Biochemist: The target is a bacterial CARDB domain-containing protein, possibly a single domain of it: MASGILGQSAPSASSNTTVYTVPSSILAVVNVMVINRSGSNPVNVRIALSGSSSPSTTEWIEYDVTVPPKGVVERTGMALQAGKRVVVYMSTGDTSVTVTGLEQSA

The starting minibinder is: SDIFAELSPEEREEARAQFQENLARRPVFKDGNYTVISHSIRDEGNYYIVTVTVIAKDGRHYILSFDVLKR

Structural biologist: Every structure and outcome here is computed, with no measured affinities behind them.

Biochemist: The first candidate carries R26K, I49M, I63L and D67E. Binder R26 and D67 form salt bridges with target E74 and R75, I49 rests against R75, and I63 contacts V65, V67 and V73 while pairing backbones with V72 and E74. Improvement or liability?

Structural biologist: A large predicted liability. No reliable complex emerges, and no single mutation can be blamed. The starting design remains the parent sequence, our best so far.

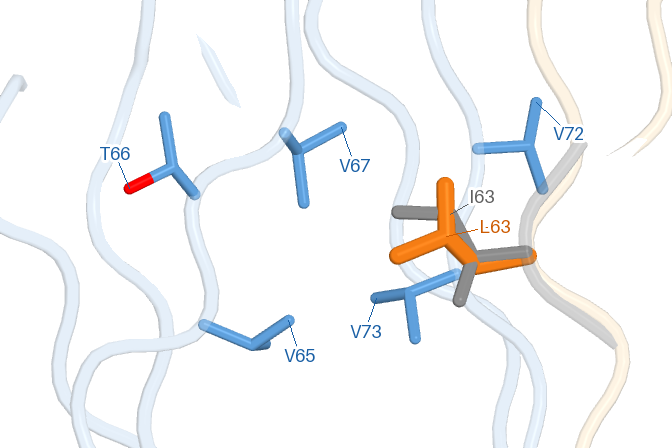
I63L near target V65, V67 and V73, with the old side chain gray, the new one orange and target residues blue. Here and below, any dashes link polar atoms that lie close in one sampled model; the text follows the consensus of the predictions, so the two can differ.

Biochemist: Binder R42 hydrogen-bonds to the backbone of target I61. Is R42H positive, negative or null for affinity?

Structural biologist: Null, the prediction says, so we keep the parent sequence. Histidine makes no lasting contact, suggesting that bond contributes little.

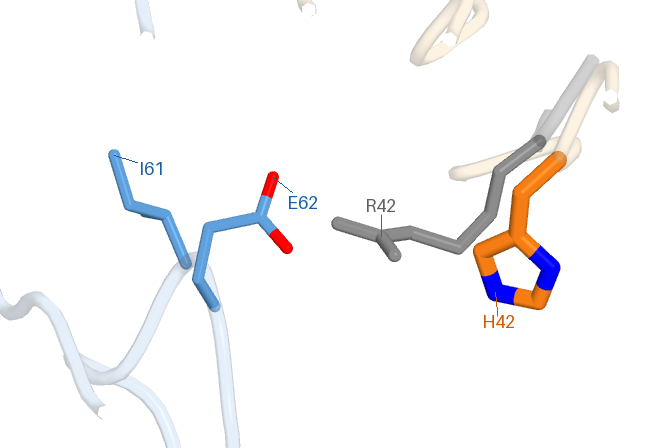
R42H near target I61 and E62.

Biochemist: Next come N22S, R60Q, Y62R and F66Y. Binder R60 hydrogen-bonds to target K70's backbone and Y62 lies against V72, while N22 grazes E74 and T76, and F66 grazes R75 and T76. Worth synthesizing for tighter binding?

Structural biologist: No, it's predicted to bind far worse, with no dependable placement. Losing the aromatic contact on V72 may contribute, but it isn't isolated here.

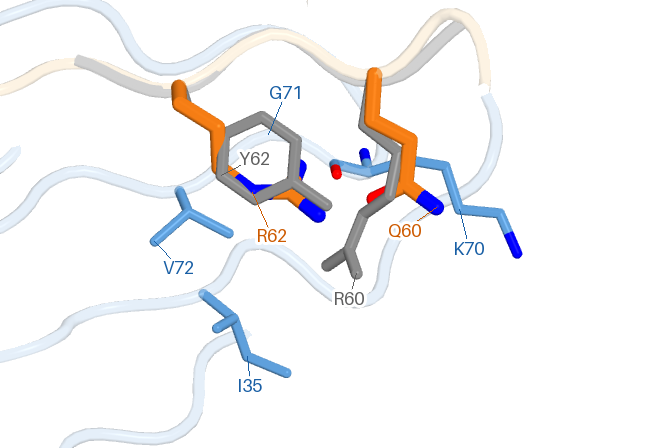
R60Q and Y62R near target I35, K70, G71 and V72.

Biochemist: Do I49A, R60I, I63V and L64I together do anything? The first three replace side chains contacting target R75, K70 and the valine cluster; binder L64 only brushes E74.

Structural biologist: Yes, they sharply weaken predicted binding, leaving the pose uncertain. Smaller side chains at 49 and 63 could leave gaps, though any of the mutations might be responsible.

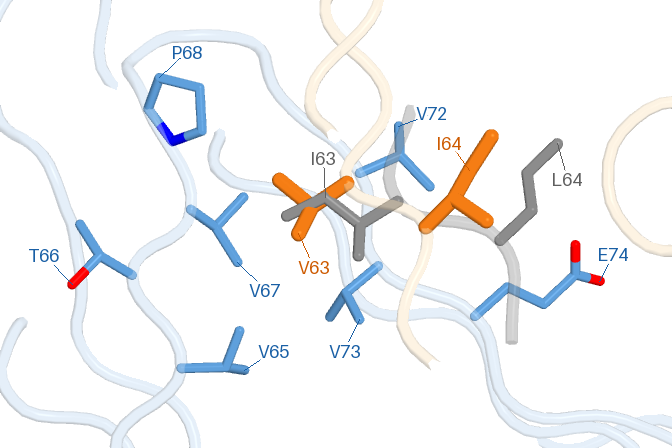
I63V and L64I near target V65, V67, V73 and E74.

Biochemist: Binder F66 hardly reaches target R75 and T76. Should F66D leave binding intact or change it?

Structural biologist: Change it, much for the worse: the predicted complex becomes unreliable. Such faint contacts don't explain that. Phenylalanine may support the binder's own core, where a charge would be costly.

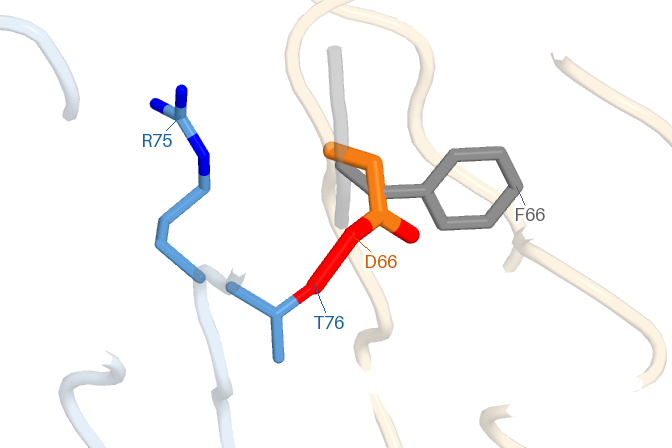
F66D near target R75 and T76.

Biochemist: Say we introduce Y62M alone, replacing the ring against target V72. Gain, loss or no real change?

Structural biologist: A large predicted loss, without a settled pose. Methionine is hydrophobic too, so tyrosine's flat, rigid shape may be what matters.

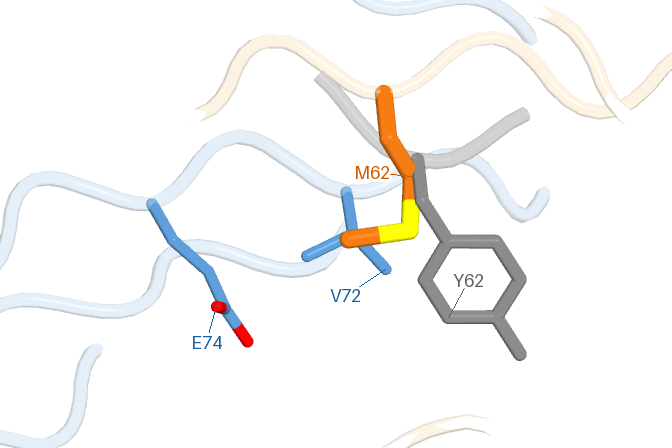
Y62M near target V72 and E74.

Biochemist: Binder S65 pairs backbones with target E74 and T76 and nestles against R75. Does S65Y help or hurt?

Structural biologist: It hurts predicted binding badly, and no convincing complex forms. A bulky ring probably crowds the closely paired strands.

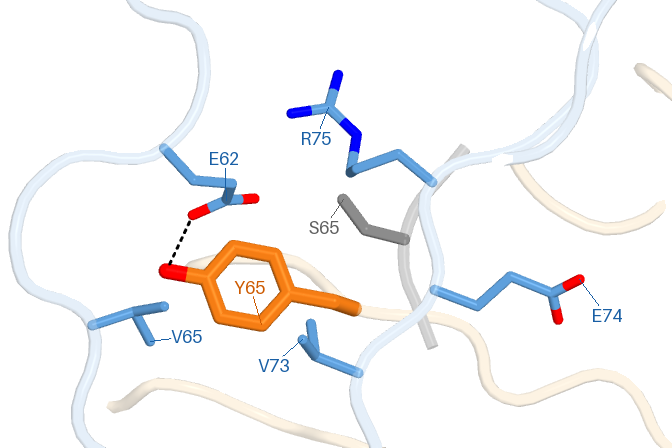
S65Y near target E62, V73, E74 and R75.

Biochemist: How would you rate N22H, R25L, Y62D and L64F together? Binder R25 forms a salt bridge with target E74, Y62 covers V72, and N22 and L64 skim E74.

Structural biologist: Strongly negative in the prediction, with the binding mode unresolved. Replacing Y62 is a suspect, given Y62M, but the effects can't be separated.

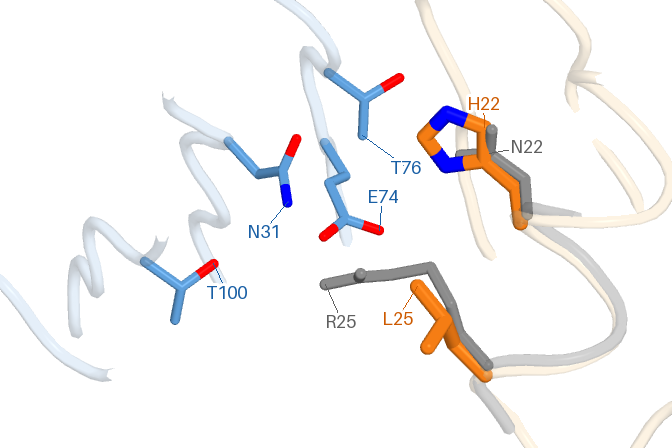
R25L and N22H, laid onto the earlier design's pose, near target N31, E74 and T76.

Biochemist: Is R26K alone worth making? That arginine pairs with target E74.

Structural biologist: Yes, it's predicted to bind better and becomes the parent sequence. Lysine keeps the salt bridge, so the contacts don't explain the gain. Its presence in the first candidate shows how a group can hide a useful mutation.

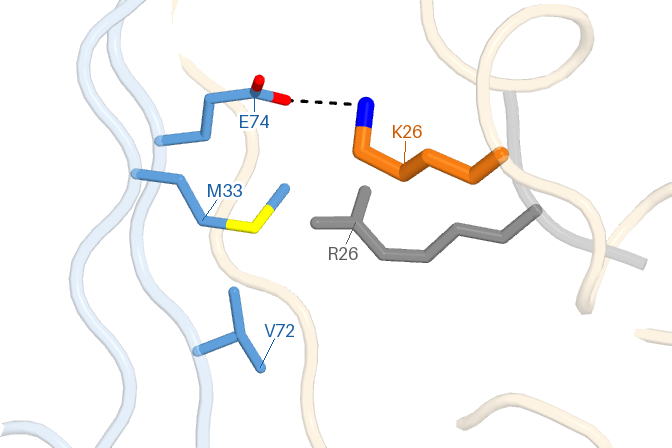
R26K near target M33, V72 and E74.

Biochemist: Binder H61 sits against target P68 and pairs backbones with V72. Does H61Y do anything?

Structural biologist: Yes, it greatly weakens predicted binding, and the placement becomes doubtful. The larger ring may fit poorly beside the P68 loop.

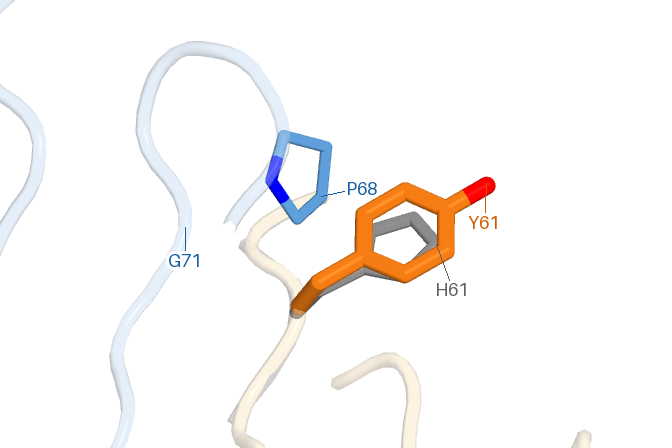
H61Y near target P68 and G71.

Biochemist: Would R25M, replacing an arginine paired with target E74, leave binding intact?

Structural biologist: No, the prediction is far worse, with no trustworthy pose. Methionine can't form the salt bridge and, like leucine earlier, may be too hydrophobic for this polar patch.

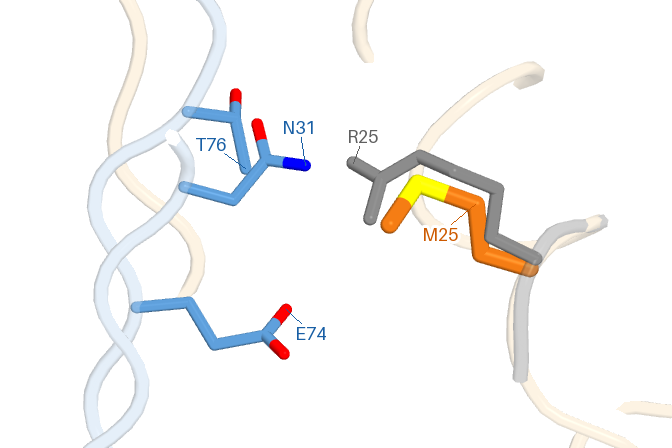
R25M near target N31, E74 and T76.

Biochemist: Say we try I63V alone, where isoleucine contacts target V67 and V73 and pairs backbones with V72 and E74. Gain, loss or neither?

Structural biologist: A large predicted loss, with no clear docking arrangement. Valine suits strands but is a carbon shorter, so it probably underfills this hydrophobic patch.

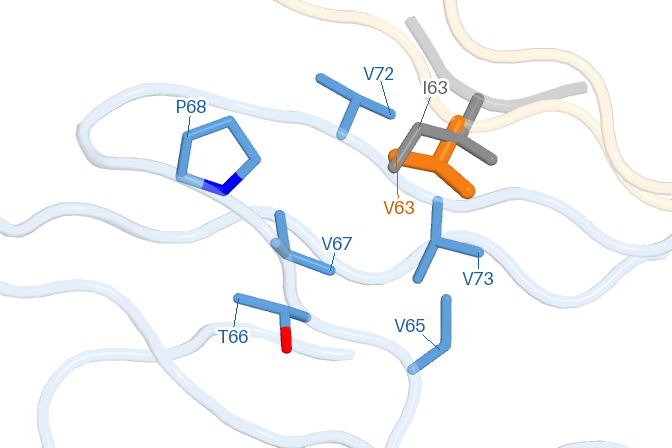
I63V near target V65, V67 and V73.

Biochemist: Binder E44 lies in a loop with no consistent target contact. Is E44R an improvement or a liability?

Structural biologist: A predicted improvement, and it joins R26K in the parent sequence. Arginine only grazes target I61. Reversing the charge might suit the neighborhood of acidic target E62, but no salt bridge from R44 confirms that.

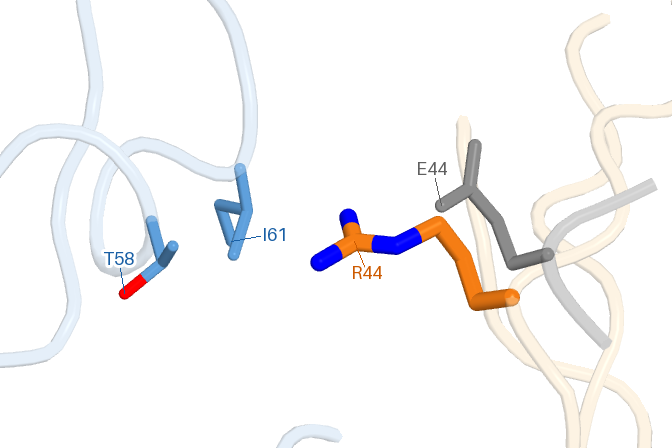
E44R near target T58 and I61.

Biochemist: Binder R60 leans on target K70 and hydrogen-bonds to its backbone. How do you rate R60P?

Structural biologist: Negative, as modelled. Proline still touches K70 but loses the hydrogen bond and may strain the strand. Elsewhere, binder N22 and S65 gain hydrogen bonds to target T76 and E62, and binder R42 escapes the like charge of R75, apparently without compensating.

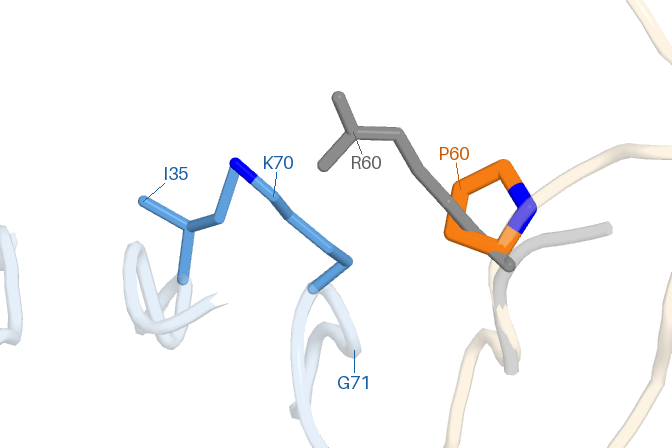
R60P near target I35, K70 and G71.

Biochemist: Is H61Y worth synthesizing on the current parent sequence? Histidine still contacts target P68 and V72.

Structural biologist: No, it's predicted to bind worse. This time tyrosine holds a pose and keeps both contacts, so they don't explain the decline. Excess bulk remains a possibility.

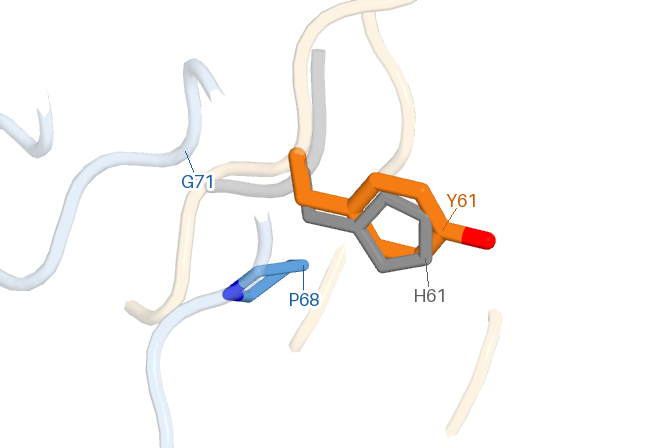
H61Y near target P68 and G71.

Biochemist: Does F66K do anything, given phenylalanine's faint contact with target R75 and T76?

Structural biologist: Yes, it weakens predicted binding greatly. Lysine brushes T76, and binder L64 settles against E74. With both charges faring badly at 66, a structural role for phenylalanine looks more plausible.

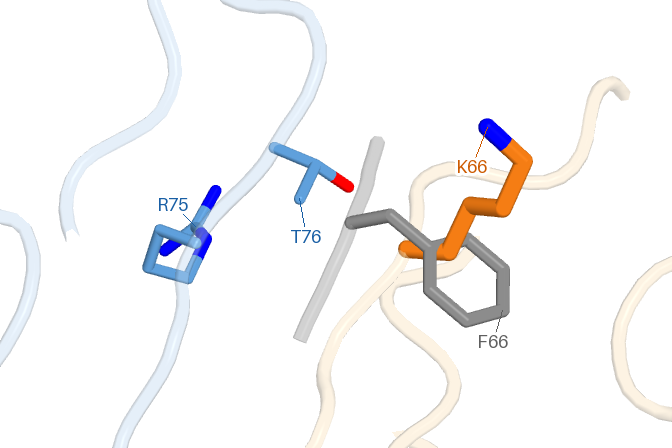
F66K near target R75 and T76.

Biochemist: Now N22A, K26R, S38G and L64M. Binder K26 pairs with target E74, N22 and L64 skim it, N22 also grazes T76, and S38 has no regular contact. Is binding intact or changed?

Structural biologist: Changed for the worse, in the prediction. R26 keeps the salt bridge, and M64 and R25 rest against target E74 and T76, but S65 loses a backbone hydrogen bond to T76. Undoing R26K may contribute, as may glycine loosening a strand.

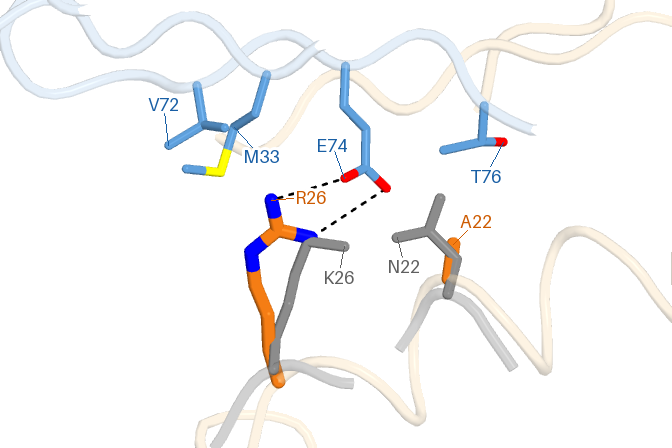
K26R and N22A near target M33, V72, E74 and T76.

Biochemist: Say we combine I3P, R25Q, I49K and H61I. Binder I3 has no stable contact, R25 pairs with target E74, I49 rests on R75, and H61 meets P68 and V72. Gain, loss or no real change?

Structural biologist: A predicted gain, so all are carried forward. Binder K49 forms a salt bridge with target E62, which binder R42 gives up, and hydrogen-bonds to target I61's backbone, while lying against R75 despite their like charges. Binder I61 keeps histidine's contacts, and R60 now touches V72. P3 makes no steady contact. Q25 merely brushes target N31, so the salt bridge from 25 is dispensable here. K49 is a plausible contributor, but no mutation is isolated.

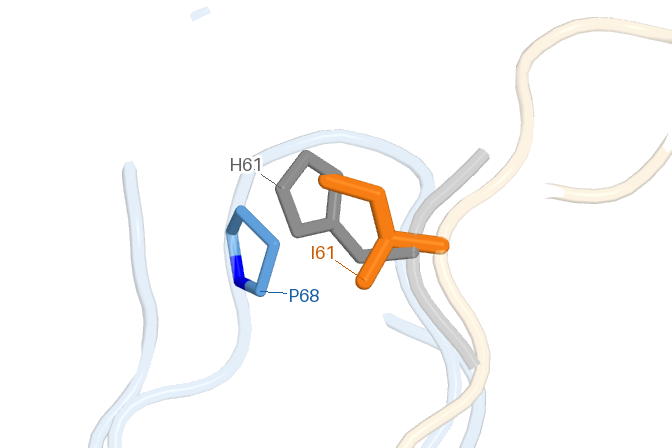
H61I beside target P68.

Biochemist: Which design is best overall?

Structural biologist: That last candidate, carrying I3P, R25Q, R26K, E44R, I49K and H61I. Its interface is confidently modelled, and it's predicted to bind far better than the start: SDPFAELSPEEREEARAQFQENLAQKPVFKDGNYTVISHSIRDRGNYYKVTVTVIAKDGRIYILSFDVLKR

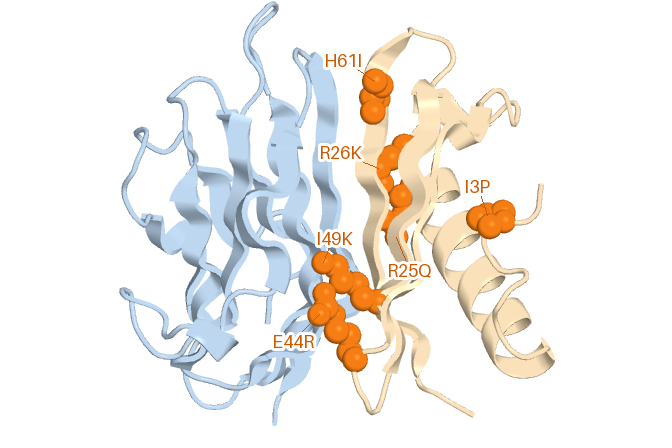
The final complex, with the target pale blue, the binder pale orange and side chains that differ from the start as orange spheres.

Biochemist: So what does this target want from a binder?

Structural biologist: The predictions favor a strand pairing through binder positions 61, 63 and 65 with target V72, E74 and T76. It needs isoleucine at 63 against the target's valines, tyrosine at 62 over V72, a small residue like serine at 65, and histidine or isoleucine at 61 beside P68. Phenylalanine at 66 seems to support it.

Around that strand, the best model places binder K26 and N22 on target E74, K49 on E62, D67 on R75, and R60 on K70's backbone. Arginine is favored over glutamate at 44, and 42 tolerates histidine. The predictions argue against shortening 63, losing the ring at 62, tyrosine at 61 or 65, charges at 66, proline at 60 and methionine at 25.